# A helical minibinder for a phage tail assembly protein

Our starting design is an 83-residue minibinder that rests two of its helices, the start of another and a short loop against a phage tail assembly protein from Comamonas. All the structures and binding effects we discuss are model predictions, not experimental findings.

The target sequence: MQTAEQTKQTTAAHTRKSASVTLVQPVVRAGQTIGQVQILKPSVGDLRGLLLVEVLNMKVDALAKLLPRVTVPNLMEAEIFQMDTVDLVSMATEAAIFLTGATVPTESE

The starting binder: SRAARRAMRRILRRLFRYNPELRRRYLRRHGREPSSPVEFLKALTTEELKELVKAMAEQGAADSLFFAAAKKIIEKKEAAEAQ

The two are predicted to dock like this:
Amino acid sequence: MQTAEQTKQTTAAHTRKSASVTLVQPVVRAGQTIGQVQILKPSVGDLRGLLLVEVLNMKVDALAKLLPRVTVPNLMEAEIFQMDTVDLVSMATEAAIFLTGATVPTESE
Amino acid sequence: SRAARRAMRRILRRLFRYNPELRRRYLRRHGREPSSPVEFLKALTTEELKELVKAMAEQGAADSLFFAAAKKIIEKKEAAEAQ
Repeated sequence: MQTAEQTKQTTAAHTRKSASVTLVQPVVRAGQTIGQVQILKPSVGDLRGLLLVEVLNMKVDALAKLLPRVTVPNLMEAEIFQMDTVDLVSMATEAAIFLTGATVPTESE
Repeated sequence: SRAARRAMRRILRRLFRYNPELRRRYLRRHGREPSSPVEFLKALTTEELKELVKAMAEQGAADSLFFAAAKKIIEKKEAAEAQ
């Protein structure tokens, strides 16, 4: 049964800018297998308590706090620490693209 | 998009700065820049990954996801070589 947080993140994926990551190593939970994750463009609220510089420098502890807030389905921190590191790099890179793109003023296309 | 490509280049630049020679070797071998951090890391030899890990540790970046990923790829390559 989905929690209110999981329902909120599913709805947000339909309305928020996102990027999809197909996992090399699916995340397995009781009764489900997650093979694809949407990375939502982080909001100001998603960055609460985090230092942007640590996120952009790919600090593991910062990413482990950010990714649960911006993934659909919502990944748990414990799952983050057990995931294949290539998949983590892929997810973190997508999040960083949103954050770096937001700070770069050029939309000249 | 143009913004996404620029963002990717900045991410890659941060990774390249740990040991710039590895970017140059990649370029000589492949004739082009890597398109992502995963592509770069997977294309390095075991010895080059060890050079990267050493350089990152010396520069205080052992807490970086790139460091963890490089170490994992080394483990996979060494396991395959032992067969």

From the binder's first helix, Ala7, Met8 and Ile11 cover the target's Thr93, Ala96 and Ile97. From its third, Pro37 meets Thr93, and Val38 meets Val86 and Val89. Binder loop residue Asp63 forms a salt bridge with the target's Lys59 and a backbone hydrogen bond with Val60. In the binder's fifth helix, Leu65 bonds to the backbone of Met58 and nestles among Val60, Leu63, Leu88 and Val89, while Phe66 leans on Met58 and Val89. Farther along, the binder's Lys76 pairs with the target's Asp84.

We compare each variant with the parent sequence, meaning the best design so far. Substitutions are always in the binder.

## Pro37 to Tyr

Changing Pro37 to Tyr is predicted to diminish binding sharply. The proline sits against the target's Thr93, and with tyrosine the binder has no reliable placement. The large ring may simply not fit.

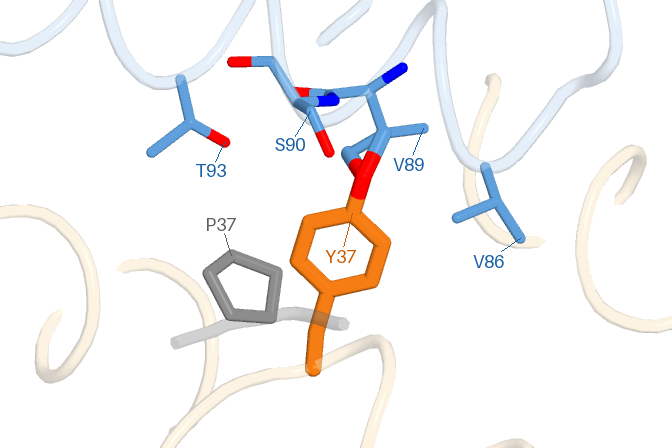
Pro37 to Tyr near Val86, Val89, Ser90 and Thr93, with the old side chain gray, the new one orange and target residues blue. These views use one predicted model apiece and draw its polar contacts as dashes; the description keeps to bonds found in a majority of the models.

## Ser1 to His

With Ser1 changed to His, the modelled interaction gets weaker. The terminal serine only grazes the target's Glu109, and histidine finds no lasting partner. The binder's Ile73 gains contact with Val86, so the contacts do not explain the loss.

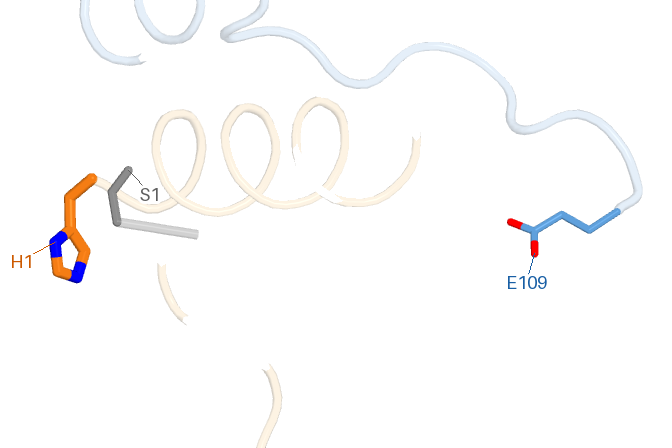
Ser1 to His beside the target's Glu109.

## Ser64 to Ala

Take Ser64 to Ala, and the modelled interface deteriorates badly. Either residue merely brushes the target from Asn57 to Val60. Perhaps the serine hydroxyl helps shape the binder's loop between Asp63 and Leu65.

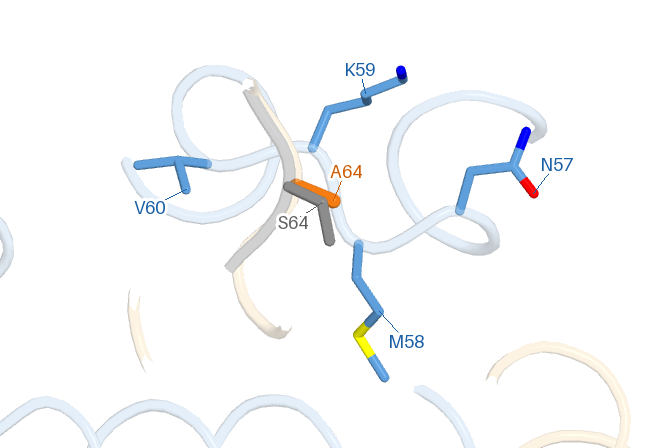
Ser64 to Ala alongside the target's Asn57, Met58, Lys59 and Val60.

## Val38 to Ala

Changing Val38 to Ala is predicted to boost binding greatly. Valine presses on the target's Val86 and Val89, whereas alanine just skims them and Ser90. Elsewhere, the binder's Arg14 gains a hydrogen bond to the backbone of Leu56, and Ile73 reaches Val86. Trimming the side chain may let the whole binder settle better. This variant becomes the parent sequence.

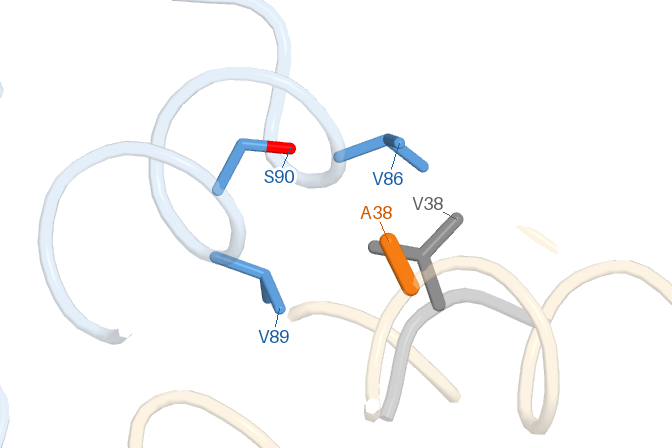
Val38 to Ala facing the target's Val86, Val89 and Ser90.

## Ala7 to Asn

When Ala7 goes to Asn, the modelled interaction gets much weaker. Asparagine keeps alanine's contacts with the target's Ile97 and Thr100, and adds hydrogen bonds to Thr100 and the Ile97 backbone. Those bonds may not repay the cost of crowding a larger, polar group between the helices.

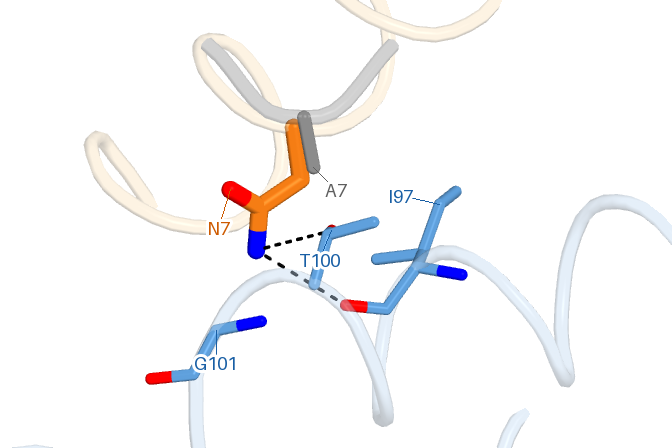
Ala7 to Asn near the target's Ile97, Thr100 and Gly101.

## Ser64 to Thr

The modelled interface deteriorates with Ser64 to Thr. The light contact with the target's Asn57 to Val60 stretch persists, but the binder's Leu65 loses its packing against Val60. Threonine keeps the hydroxyl, which may be why it costs less than alanine does, yet its extra methyl could disturb the loop.

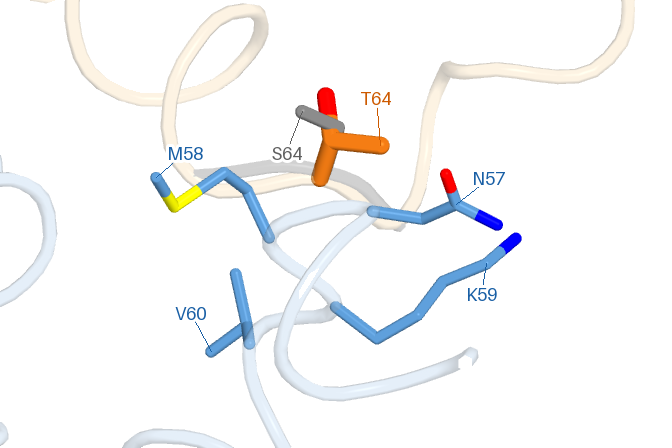
Ser64 to Thr next to the target's Asn57, Met58, Lys59 and Val60.

## Ala68 to Asn

Ala68 to Asn, in the fifth helix, is predicted to diminish binding substantially. Alanine hardly reaches the target's Thr85. Asparagine lies against Val60, and the binder's Leu65 gains packing with Met58. Despite the added contact, an amide is probably a poor neighbour for a greasy valine.

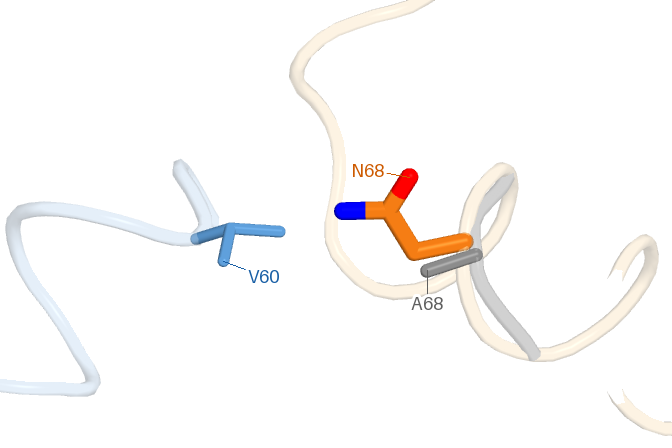
Ala68 to Asn beside the target's Val60.

## Arg14 to Tyr and Ser64 to Trp

Combine Arg14 to Tyr with Ser64 to Trp, and the modelled interaction gets far weaker. In the parent sequence, Arg14 bonds to the target's Leu56 backbone and Ser64 lies along the adjoining loop. With both aromatic rings present, the binder's position becomes uncertain, and we cannot separate their effects.

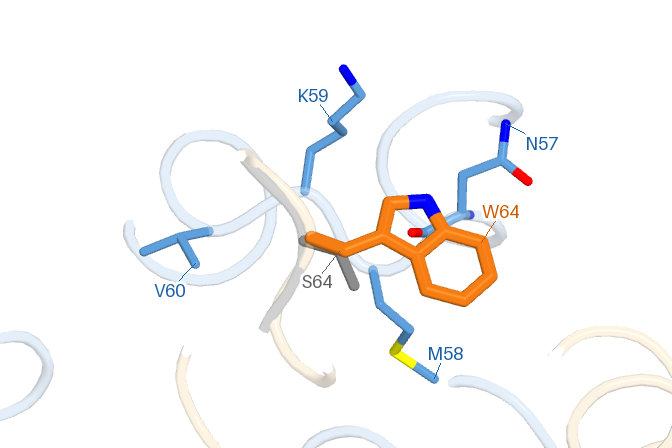
Ser64 to Trp, one of the paired substitutions, by the target's Asn57, Met58, Lys59 and Val60.

## Arg14 to Leu and Ala68 to Asn

With Arg14 to Leu and Ala68 to Asn, the modelled interface deteriorates severely, and no dependable arrangement emerges. Leucine's side chain cannot donate a hydrogen bond to the target's Leu56. But Asn68 is already costly alone, so leucine's share is unclear.

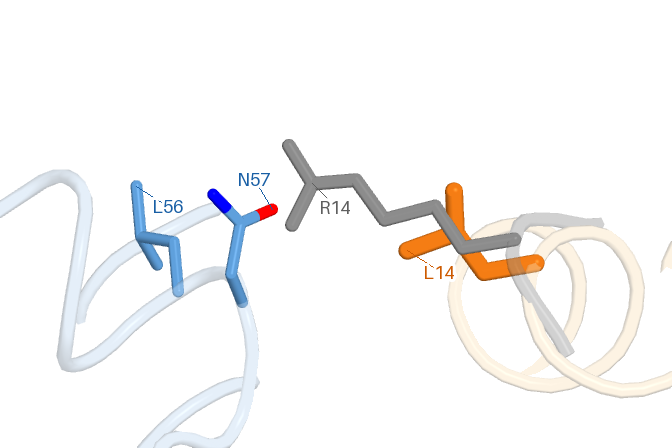
Arg14 to Leu, one of the paired substitutions, near the target's Leu56 and Asn57.

## Arg14 to Val

On its own, Arg14 to Val is predicted to diminish binding markedly. The hydrogen bond to the target's Leu56 backbone goes, and valine holds no consistent contact. This position seems to need a long, polar side chain.

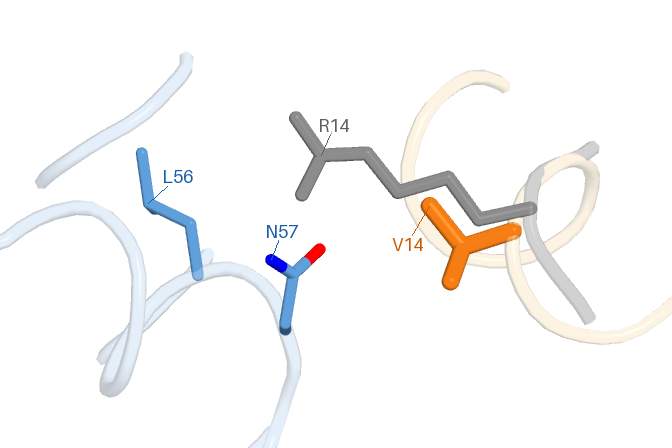
Arg14 to Val opposite the target's Leu56 and Asn57.

## Lys42 to Ile

Lys42 to Ile, in the third helix, makes the modelled interaction much weaker. Both side chains rest on the target's Val86, so the contacts offer no explanation. Possibly lysine's flexible chain fits where a branched one does not.

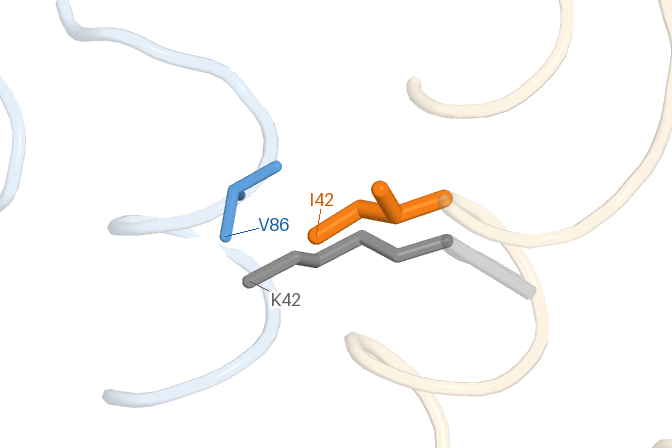
Lys42 to Ile against the target's Val86.

## Ile11 to Val and Arg14 to Lys

Together, Ile11 to Val and Arg14 to Lys are predicted to diminish binding. Isoleucine covers the target's Ala96 and Ile97, while valine makes only glancing contacts nearby. Lysine brushes Leu56 and Asn57 without arginine's hydrogen bond. Both substitutions look conservative, but each shortens the reach, and either could be responsible.

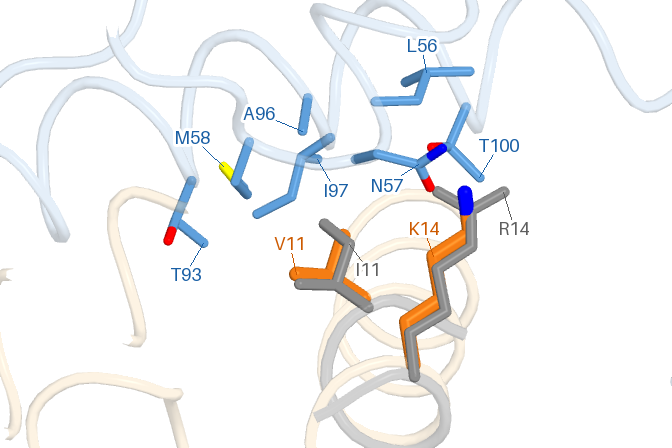
Ile11 to Val and Arg14 to Lys with the target's Leu56, Asn57, Met58, Thr93, Ala96, Ile97 and Thr100.

## Asp63 to Ser and Lys76 to Met

The modelled interface deteriorates greatly with Asp63 to Ser and Lys76 to Met. Serine keeps the backbone bond to the target's Val60 but trades the Lys59 salt bridge for a hydrogen bond. Methionine gives up the Asp84 salt bridge and finds nothing in its place. The binder's Leu65 gains packing with Met58, apparently too little to offset the lost charge pairs, whose separate worth is unknown.

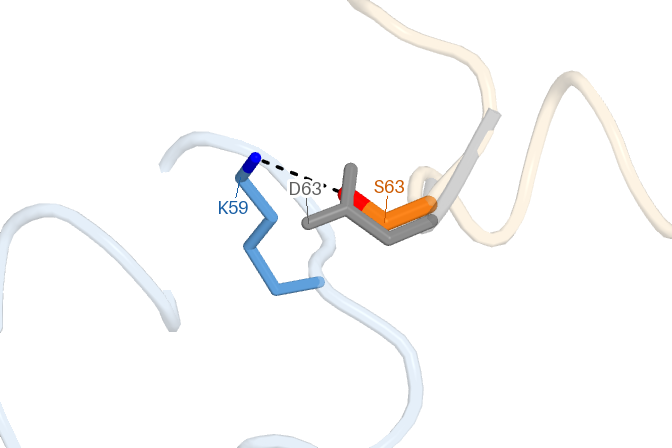
Asp63 to Ser, one of the paired substitutions, beside the target's Lys59.

## Ala69 to Val

For Ala69 to Val, the modelled interaction gets far weaker. Alanine, in the fifth helix, lightly touches the target's Thr85 and Val89, and valine leaves the complex poorly defined. What looks like spare room may hold little more than a methyl group.

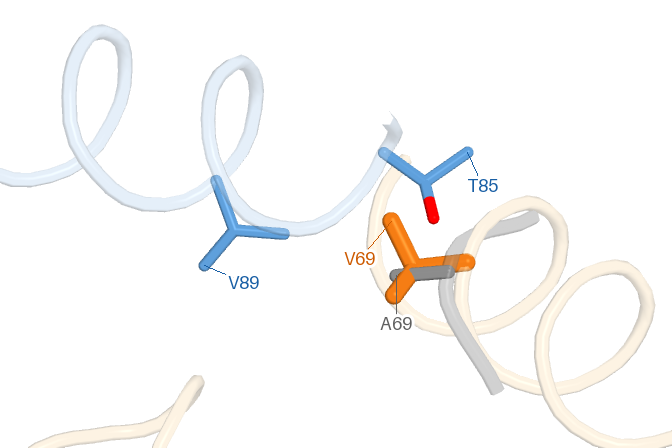
Ala69 to Val facing the target's Thr85 and Val89.

## Ala7 to Gly and Arg10 to Leu

With Ala7 to Gly and Arg10 to Leu, the modelled interface improves. Glycine gives up most of alanine's contact with the target's Ile97 and Thr100. Leucine settles on Thr100 and Val104, where arginine only grazes Thr100. The binder's Ile11 also gains Thr100, although Arg14 loses its bond to Leu56. Less bulk at one position and more nonpolar surface a turn later may seat the first helix better. We carry both forward in the parent sequence.

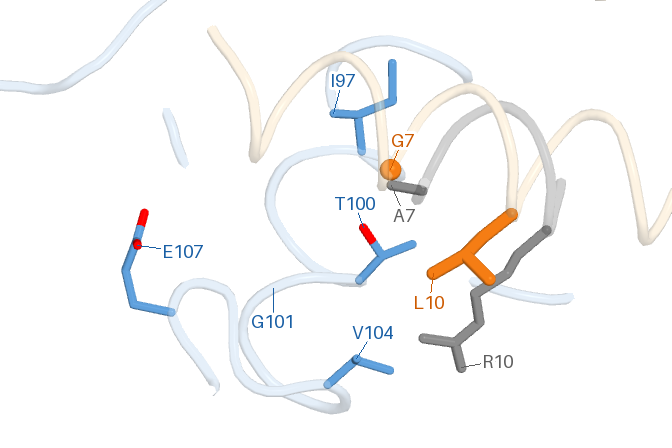
Ala7 to Gly and Arg10 to Leu near the target's Ile97, Thr100, Gly101, Val104 and Glu107.

## Met8 to Arg

Met8 to Arg is predicted to diminish binding. Arginine keeps contact with the target's Ile97 and forms a salt bridge with Glu94, but it loses methionine's packing on Thr93, and the binder's Leu10 slips off Thr100. The new charge pair seems worth less than the packing it replaces.

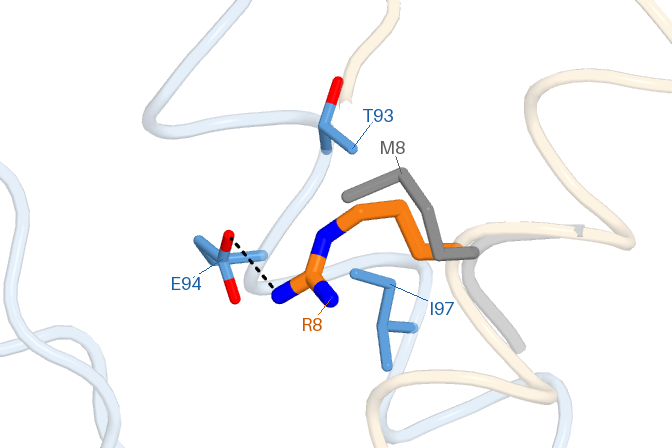
Met8 to Arg by the target's Thr93, Glu94 and Ile97.

## Gly7 to Ala and Met8 to Arg

Pair Gly7 to Ala with Met8 to Arg, and the modelled interaction gets much weaker. Arginine again trades the target's Thr93 for Glu94. Alanine regains Ile97 and Thr100, and the binder's Ile11 shifts from Thr100 to Ile97. The loss exceeds that from Arg8 alone, suggesting that even a methyl at position 7 is unwelcome in this setting.

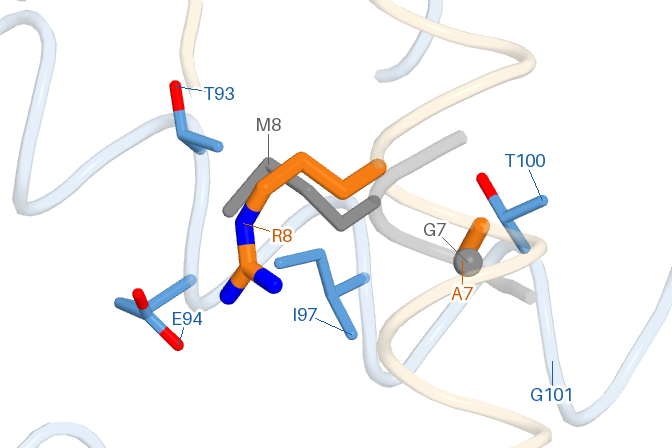
Gly7 to Ala and Met8 to Arg with the target's Thr93, Glu94, Ile97, Thr100 and Gly101.

## Lys72 to Asp

Lys72 to Asp, in the fifth helix, is predicted to boost binding. Both residues lie against the target's Thr85, but aspartate also hydrogen-bonds to it. That bond plausibly outweighs the repulsion from the target's nearby Asp84, and Asp72 joins the parent sequence.

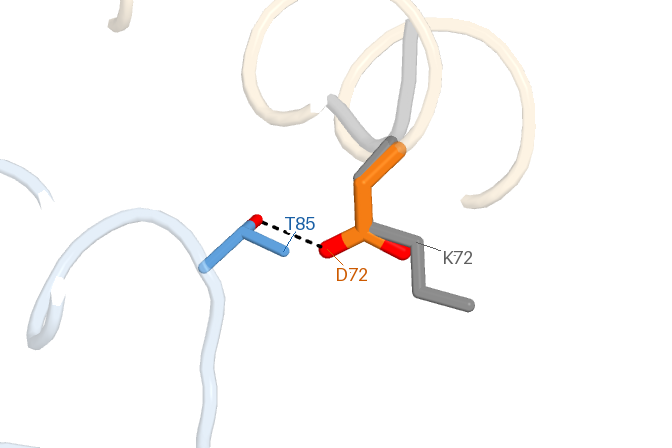
Lys72 to Asp beside the target's Thr85.

## Ala4 to Met and Asp72 to Leu

Under Ala4 to Met and Asp72 to Leu, the modelled interface deteriorates sharply. Methionine, in the first helix, packs against the target's Ile97, which alanine scarcely reaches. Leucine stays on Thr85 and removes the like charge near Asp84, but forfeits the hydrogen bond. That loss is a reasonable suspect, though methionine's bulk could also be responsible.

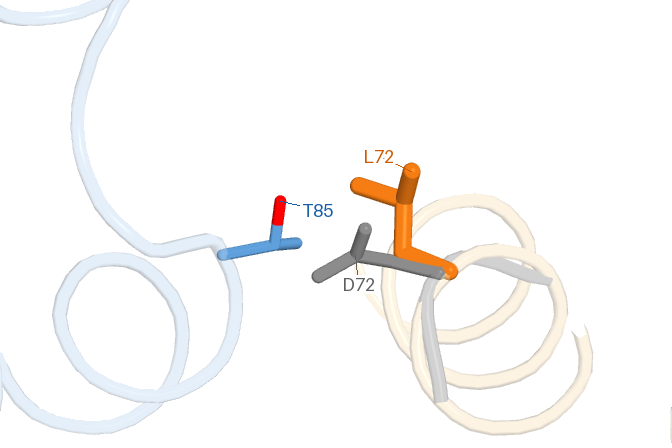
Asp72 to Leu, one of the paired substitutions, against the target's Thr85.

## What this target wants

The best design carries Ala7 to Gly, Arg10 to Leu, Val38 to Ala and Lys72 to Asp, and its modelled interaction is far stronger than the starting design's.

Its sequence: SRAARRGMRLILRRLFRYNPELRRRYLRRHGREPSSPAEFLKALTTEELKELVKAMAEQGAADSLFFAAAKDIIEKKEAAEAQ

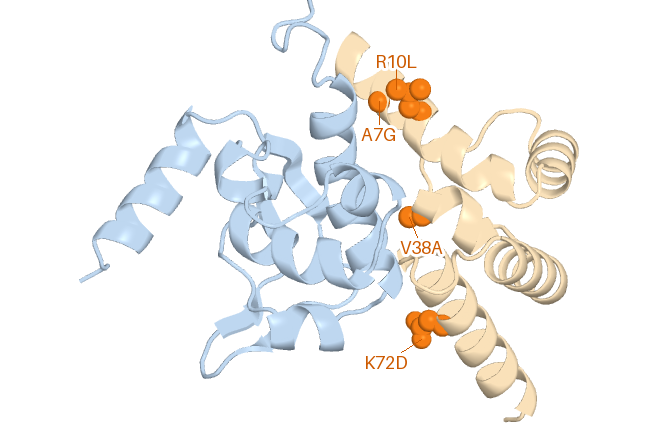
The final complex, with the target pale blue, the binder pale orange and side chains that differ from the start as orange spheres.

In this confidently modelled complex, nonpolar binder residues carry much of the interface. Leu65 and Phe66 cover the target's patch around Met58, Val60 and Val89. Met8, Ile11 and Pro37 lie along the target helix from Thr93 to Thr100, and Ile73 joins the chain of Lys42 on Val86.

Around that core, the predictions favor well-placed polar groups on the binder: Arg14, which here bonds to the target's Leu56 backbone and Asn57, Asp72 reaching Thr85, and Asp63 and Lys76 opposite Lys59 and Asp84. They also favor small residues where the chains come close, with alanine at binder positions 38, 68 and 69, serine at 64, and glycine at 7 together with leucine at 10.

The predictions disfavor bulk at those close approaches, an aromatic ring at 37, branched nonpolar replacements for Arg14 or Lys42, and trading Met8's packing for a salt bridge. Against this target, extra contacts alone are a poor guide, and a smaller side chain can give the better modelled fit.